The binder covers a patch of loops and neighbouring helices on a TlpA family protein disulfide reductase from Aquimarina, a surface that mixes aromatic rings with lysines and acidic side chains. The binder is a 63-residue miniprotein that presents mainly its second and third helices.

Target: MRFVILFLLGNLIISCSPPPTEFNEASLQDIFVDLKGNEITFESVLKKHKGKVVFIDIWASWCKDCIVGMPKVNELQKTYPSVQFVFLTVDHEQTKWRKGIEKFQIGYGDHYLIKKGWKKSPFCDFLDVGWIPRYIIINPSGKIDLFKATKATDKNIVKHLDILQ

Starting binder: QESPEEIFERVAEEIRENPDNPSETYQIIDDAEDNGLSAEDVDALYSLAEDLIEAYNEEEEEQ

Predicted structure:
Amino acid sequence: MRFVILFLLGNLIISCSPPPTEFNEASLQDIFVDLKGNEITFESVLKKHKGKVVFIDIWASWCKDCIVGMPKVNELQKTYPSVQFVFLTVDHEQTKWRKGIEKFQIGYGDHYLIKKGWKKSPFCDFLDVGWIPRYIIINPSGKIDLFKATKATDKNIVKHLDILQ
Amino acid sequence: QESPEEIFERVAEEIRENPDNPSETYQIIDDAEDNGLSAEDVDALYSLAEDLIEAYNEEEEEQ
């Protein structure tokens, strides 16, 4: 009888690591630029809003999907008035960023430009931002509650915001 | 070493192929900066890339 070598590929059940709940030091020290041109660390932004739920929207003025999603983000602002919204642009030029806020009716709240840009930002690197728009929810203690959503209609956004209220 | 003109062409081609997701375009420019491309040329590349993406988005809306 001929040899039947059964190659049983051992299915290694790899348990996926849960997403991080704490920002690393490099991301906390990343520099943002406010609408007045002042530089601030991401850590300082978190400290300013400690005690609030923070909703982060990473966008750019050239990003069609970010702009299409903005009406939904504005609806979230109305539904959750106690949530602090923080809009972070990866636009390279501050002029395009400022014009984009007005042109596309980006919501009220904090507005920053990520000074190092998308690919050099330790903040974007830590979050593994490979696509925009990107949404993150941070709880009142400054820990990451929702690590990743890429659509403003993602049901996890409303689910997490409802729990944190 | 890749010349500024060669990097410019790679950026334009990448946007043409992937106008909806410029993540790789931003990587090309970042790599060029790390490899010593001048600040003026880096700024010019970003400005061109963003203008081209906006132009492609406007064409899509008209169609």
């Amino acid at each position: 009888m001929r040899f039947v070598i059964l190659f049983l590929l051992g299915n290694l059940i790899i348990s996926c690591s849960p997403p991080p709940t704490e920002f690393n030091e490099a991301s906390l020290q990343d520099i943002f630029v406010d609408l007045k041109g002042n530089e601030i660390t991401f850590e300082s932004v978190l400290k300013k809003h400690k005690g609030k739920v923070v909703f982060i929207d990473i966008w750019a003025s050239w990003c069609k999907d970010c702009i299409v999603g903005m009406p939904k983000v504005n609806e979230l602002q109305k539904t959750y008035p106690s949530v602090q919204f923080v809009f972070l642009t990866v636009d390279h030029e501050q002029t395009k960023w400022r014009k984009g806020i007005e042109k596309f009716q980006i919501g009220y709240g904090d507005h920053y430009l990520i000074k190092k840009g998308w690919k050099k930002s330790p903040f974007c690197d830590f979050l593994d931002v490979g696509w925009i728009p990107r949404y993150i929810i941070i709880n009142p203690s400054g820990k990451i509650d929702l690590f990743k959503a890429t659509k403003a209609t993602d049901k996890n956004i409303v689910k997490h915001l409802d729990i944190l209220q | 070493q890749e010349s500024p003109e060669e990097i410019f062409e790679r950026v334009a081609e990448e946007i043409r192929e992937n106008p909806d997701n410029p993540s790789e375009t931003y990587q090309i420019i970042d790599d060029a900066e790390d490899n010593g491309l001048s600040a003026e040329d880096v700024d010019a590349l970003y400005s061109l890339a963003e203008d081209l993406i906006e132009a492609y988005n406007e064409e899509e809306e008209e169609q």

All structures and outcomes here come from computation, not experiment. Each variant is built on and compared with the template, the best design so far. Mutations are always in the binder.

## Variant 1

Q: What happens with serine 23 to arginine, serine 47 to arginine and glutamate 50 to tyrosine?

A: They are predicted to weaken binding. In the template, Ser23 hydrogen-bonds to the target's Lys119, Ser47 to its Glu93, and Glu50 to its His92 backbone. Larger side chains may crowd these sites, but no reliable pose emerges.

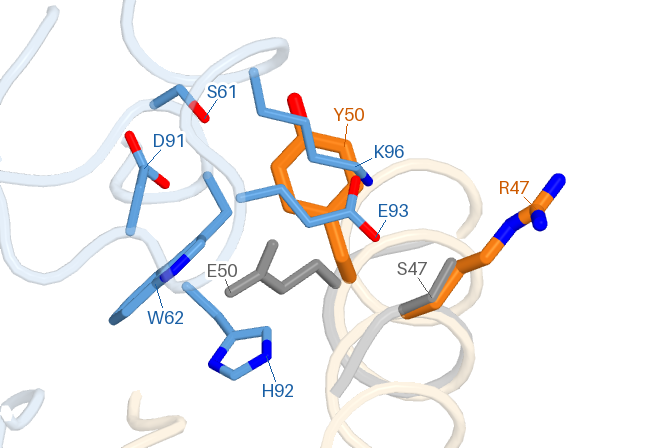
Glutamate 50 to tyrosine and serine 47 to arginine, overlaid on the template's pose near Trp62, His92 and Glu93, with old side chains gray, new ones orange and target residues blue. These views use one predicted model apiece and draw its polar contacts as dashes; the description keeps to bonds found in a majority of the models.

## Variant 2

Q: How does glutamate 33 to phenylalanine fare?

A: The modelled interface deteriorates sharply. Glu33 only grazes the target's Lys120, and the variant cannot be placed with confidence. An acid may suit this positive neighbourhood, though so light a contact hardly explains the loss.

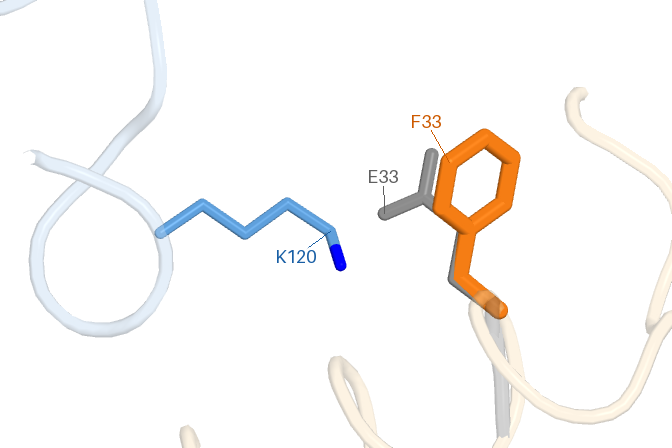
Glutamate 33 to phenylalanine, overlaid on the template's pose beside target Lys120.

## Variant 3

Q: What about glutamine 27 to methionine, tyrosine 46 to tryptophan and glutamate 60 to proline?

A: The predicted effect is strongly negative. In the template, Gln27 brushes the target's Lys119, Tyr46 rests against its His92, and Glu60 forms a salt bridge with its Lys64. Proline removes that charge and tends to disrupt helices, but the new pose is uncertain and no mutation is isolated.

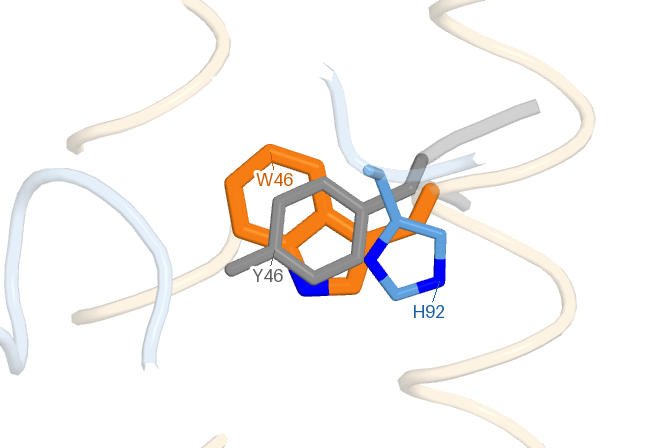
Tyrosine 46 to tryptophan, with target His92.

## Variant 4

Q: Suppose we combine glutamine 27 to methionine, glutamate 33 to aspartate and glutamate 60 to tyrosine?

A: This is expected to reduce affinity greatly, and the binder's placement is unclear. Position 27 becomes nonpolar beside the target's Lys119, the acid near its Lys120 shortens, and its Lys64 loses a charged partner. Any of these could contribute.

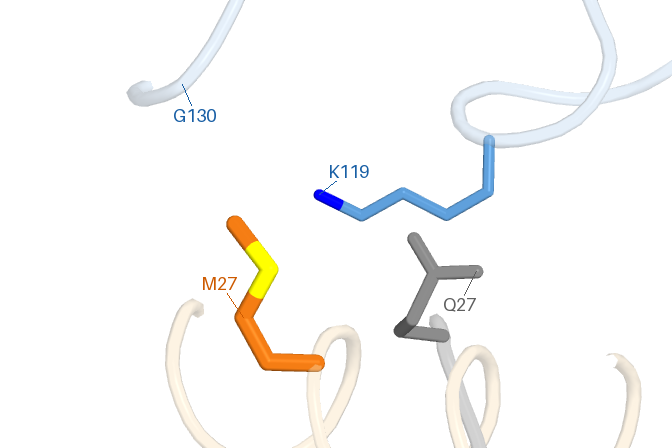
Glutamine 27 to methionine, with target Lys119 and Gly130.

## Variant 5

Q: What follows from serine 23 to tyrosine, glutamate 50 to aspartate and glutamate 54 to tyrosine?

A: The set is predicted to impair binding, leaving no dependable pose. Ser23 normally sits against the target's Trp118, where a ring may not fit. Aspartate may fall short of the His92 backbone that Glu50 reaches, and tyrosine cannot reproduce Glu54's salt bridge to target Lys96.

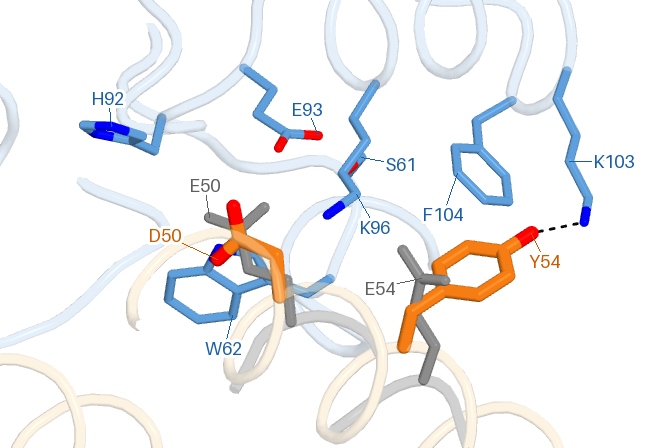
Glutamate 50 to aspartate and glutamate 54 to tyrosine, near target Trp62, His92 and Lys96.

## Variant 6

Q: How do glutamate 14 to leucine, asparagine 21 to arginine and serine 47 to threonine perform?

A: They are predicted to strengthen binding, and this variant becomes the template. Position 14, in the first helix, has no steady target contact before or after. Loop residue 21 gives up its contact with target Trp131, while Thr47 keeps the hydrogen bond to target Glu93. The binder's Glu54 now also leans on target Trp62, which may help, but no single mutation can take credit.

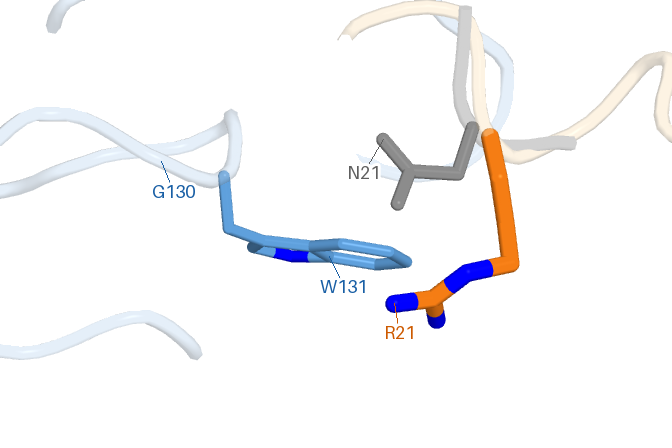
Asparagine 21 to arginine, with target Gly130 and Trp131.

## Variant 7

Q: What do serine 23 to aspartate, glutamate 54 to aspartate and glutamate 58 to leucine do?

A: The modelled interface deteriorates badly, with no trustworthy pose. Ser23's place against target Trp118 may not tolerate a charge, and Asp54 has less reach toward target Trp62 and Lys96. Glu58 makes only glancing contact with target Lys103.

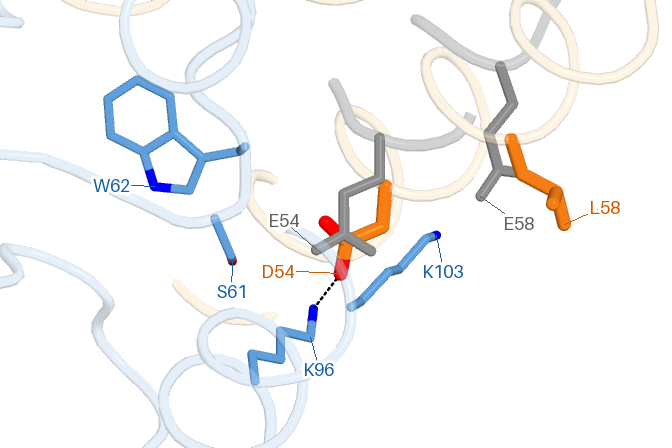
Glutamate 54 to aspartate and glutamate 58 to leucine, near target Trp62, Lys96 and Lys103.

## Variant 8

Q: And serine 23 to alanine, tyrosine 46 to leucine and glutamate 50 to threonine?

A: A large drop in affinity is expected. The mutations remove the hydroxyl that bonds to target Lys119, the ring against target His92, and the long acid that reaches its backbone. The pose is unresolved, so their shares are unknown. Since alanine adds no bulk, crowding at position 23 cannot be a general explanation.

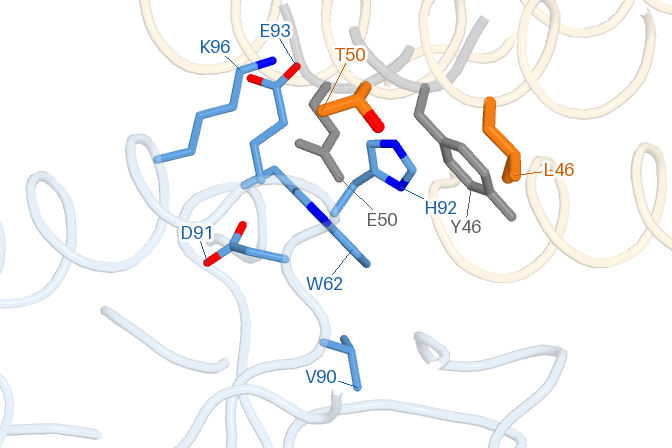
Glutamate 50 to threonine and tyrosine 46 to leucine, near target Trp62, His92 and Lys96.

## Variant 9

Q: What is the effect of aspartate 30 to alanine?

A: The predicted effect is positive, and the mutation joins the template. Asp30 lies against the target's Lys119 and Lys120, forming a salt bridge with the latter. Ala30 keeps only the packing against Lys120. Alanine favors helices and needs no water stripped from a charge, which plausibly outweighs the lost ion pair.

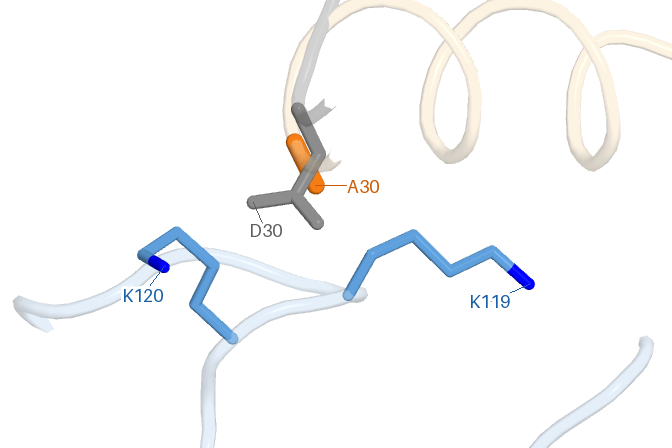
Aspartate 30 to alanine, with target Lys119 and Lys120.

## Variant 10

Q: Where does isoleucine 28 to alanine lead?

A: It is expected to enhance affinity and is carried forward. Neither side chain at this second-helix position steadily touches the target. Elsewhere, the binder's Glu61 gains contact with target Lys64, and Glu54 stops packing against target Lys96 while keeping its salt bridge. The benefit is probably indirect, perhaps a shift in the helices.

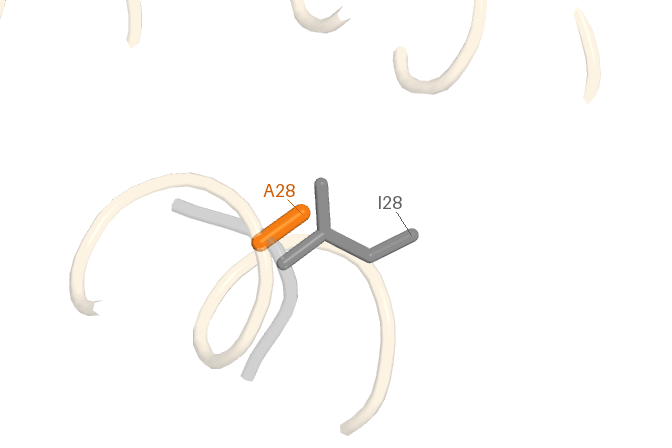
Isoleucine 28 to alanine, with no target residue close enough to draw.

## Variant 11

Q: What comes of aspartate 43 to serine?

A: Predicted binding is essentially unchanged, so the template stays. Asp43 hydrogen-bonds to the target's His92, whereas Ser43 merely skims His92 and Glu93. That bond appears dispensable.

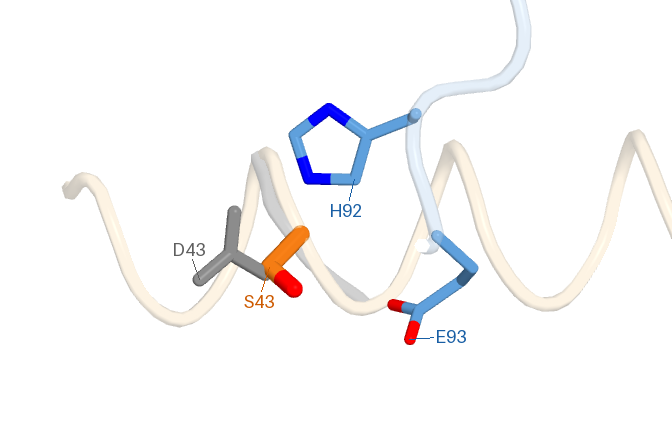
Aspartate 43 to serine, with target His92 and Glu93.

## Variant 12

Q: How about tyrosine 46 to alanine?

A: It is predicted to weaken binding severely. Ala46 still touches target His92, but a methyl group covers far less than a ring. The binder's Glu33 also loses its packing against target Lys120, while Glu54 gains contact with target Trp62. Since the tryptophan and leucine variants also fare poorly, albeit with other mutations, tyrosine's particular shape may matter.

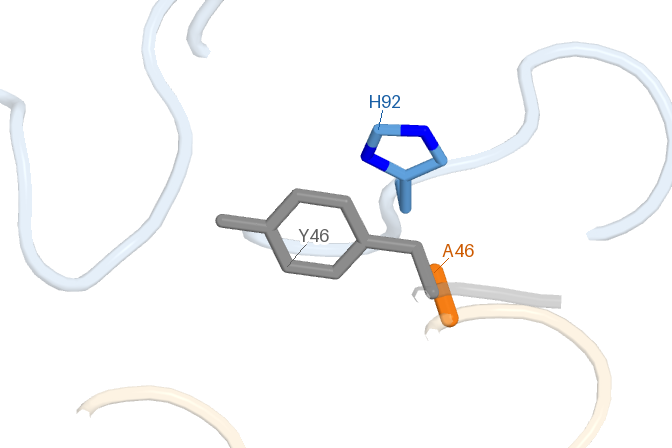
Tyrosine 46 to alanine, with target His92.

## Variant 13

Q: What does alanine 49 to leucine bring?

A: The modelled interface scores about the same, and leucine is not kept. Neither residue at this third-helix position makes lasting target contact, so the added bulk apparently buys nothing. The binder's Glu61 slips off target Lys64 at no evident cost.

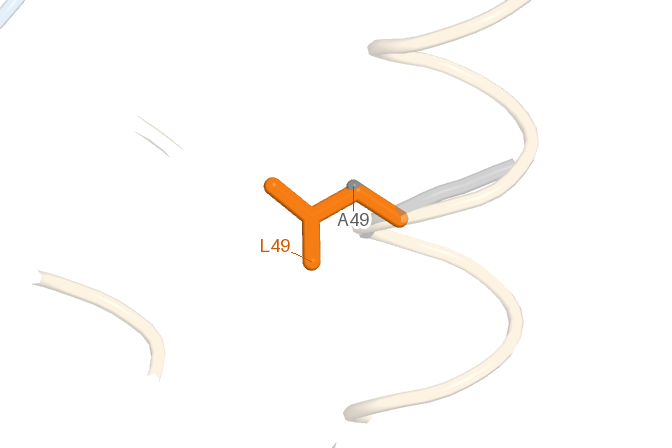
Alanine 49 to leucine, with no target residue within drawing range.

## Variant 14

Q: What if we change glutamate 54 to phenylalanine?

A: The predicted effect is neutral, and the template stands. The salt bridge to target Lys96 gives way to ring packing against target Trp62, and the binder's Glu50 stops packing on Lys96. The gain and losses seem to cancel.

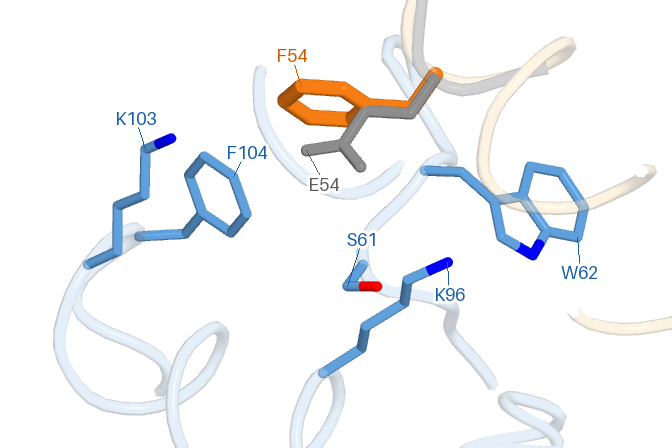
Glutamate 54 to phenylalanine, near target Trp62, Lys96 and Phe104.

## Variant 15

Q: How does aspartate 20 to glutamate compare?

A: Expected affinity hardly moves, so Asp20 remains. This loop position keeps its charge and has no stable target contact either way. The binder's Glu61 again loses contact with target Lys64.

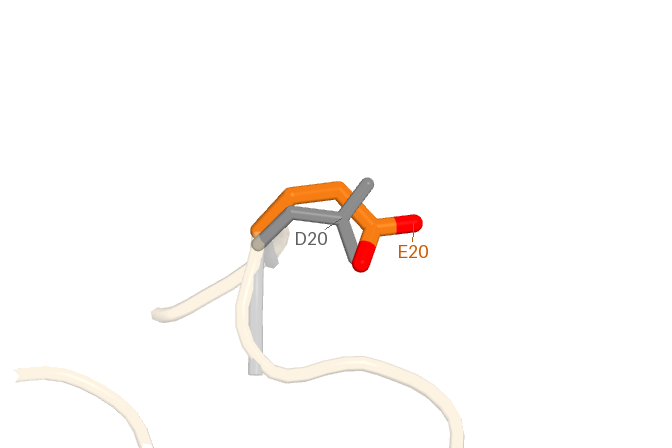
Aspartate 20 to glutamate, with no target residue near enough to show.

## Variant 16

Q: What results from aspartate 43 to tyrosine, tyrosine 46 to serine and glutamate 50 to tyrosine?

A: They are predicted to impair binding heavily, and no convincing pose remains. All the original side chains engage the target's His92. Losing the Tyr46 ring may be enough, judging by the alanine variant, though the other mutations could contribute.

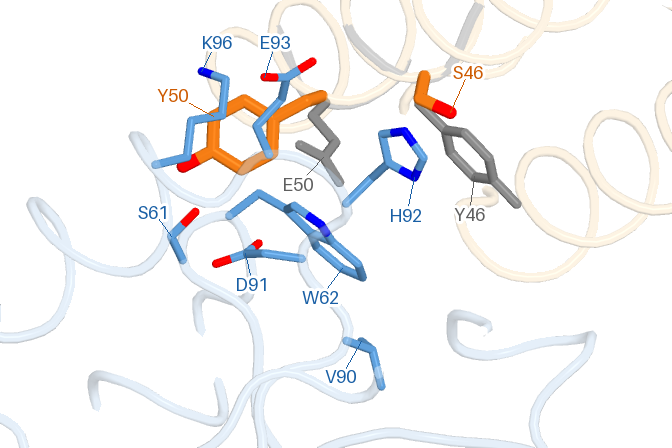
Glutamate 50 to tyrosine and tyrosine 46 to serine, overlaid on the template's pose near target Trp62 and His92.

## Variant 17

Q: What happens with glutamine 27 to glutamate, glutamate 60 to glutamine and glutamate 61 to alanine?

A: Predicted binding stays level, and none is adopted. Glu27 rests against target Lys119 as glutamine does. Position 60 grazes target Lys64 before and after, while Ala61 loosens the contact with that lysine. The acids at this end seem to contribute little, unless opposing effects cancel.

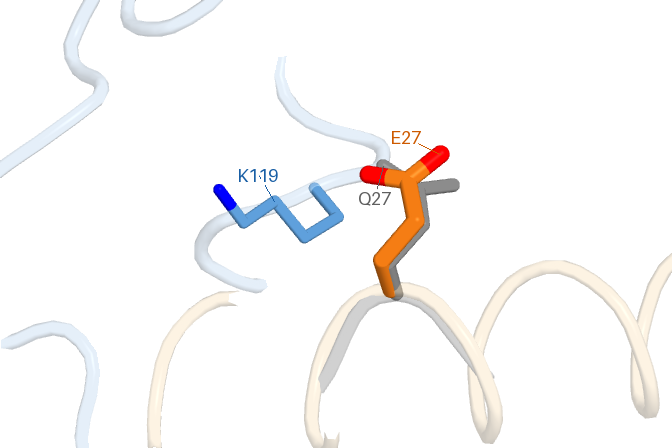
Glutamine 27 to glutamate, with target Lys119.

## What the target wants

The best design is variant 10, which carries Leu14, Arg21, Ala28, Ala30 and Thr47. It has a confidently modelled interface and is predicted to bind far better than the starting binder.

Final binder: QESPEEIFERVAELIRENPDRPSETYQAIADAEDNGLSAEDVDALYTLAEDLIEAYNEEEEEQ

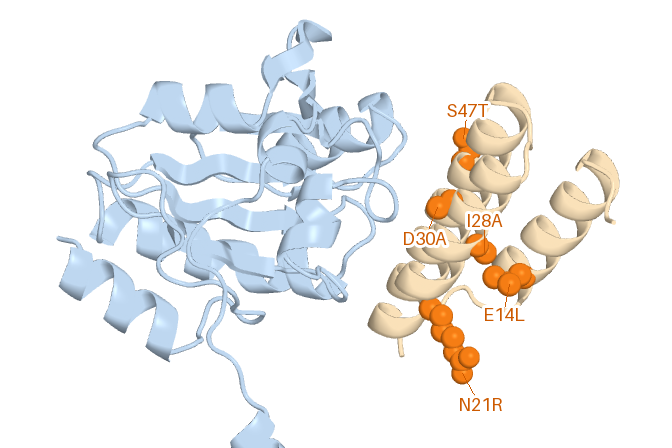
The final complex, with the target pale blue, the binder pale orange and side chains that differ from the start as orange spheres.

The predictions favor covering the target's rings. The binder's Pro22, Tyr26 and Ile53 surround target Trp62, and Tyr26 also reaches Trp118 and Lys119, though these binder positions are never mutated. Tyr46 against target His92 has the most direct support. A small hydroxyl side chain seems to suit position 23, beside target Lys119, and position 47, beside target Glu93. Glu50 also looks worth keeping, although these three positions change only in combinations.

Toward the target's lysines, the predictions are selective about charge. They favor glutamate over phenylalanine at 33 and retain the salt bridges from Asp34 to Lys120 and Asp51 to Lys96. Yet they prefer alanine at 30 and accept glutamate or phenylalanine at 54. Alanine at 28 is also favored, despite making no steady contact.

They argue against shrinking Tyr46, placing a ring at 33, or replacing Ser23 or Glu50, and they give no reason to keep a salt bridge merely because it is there.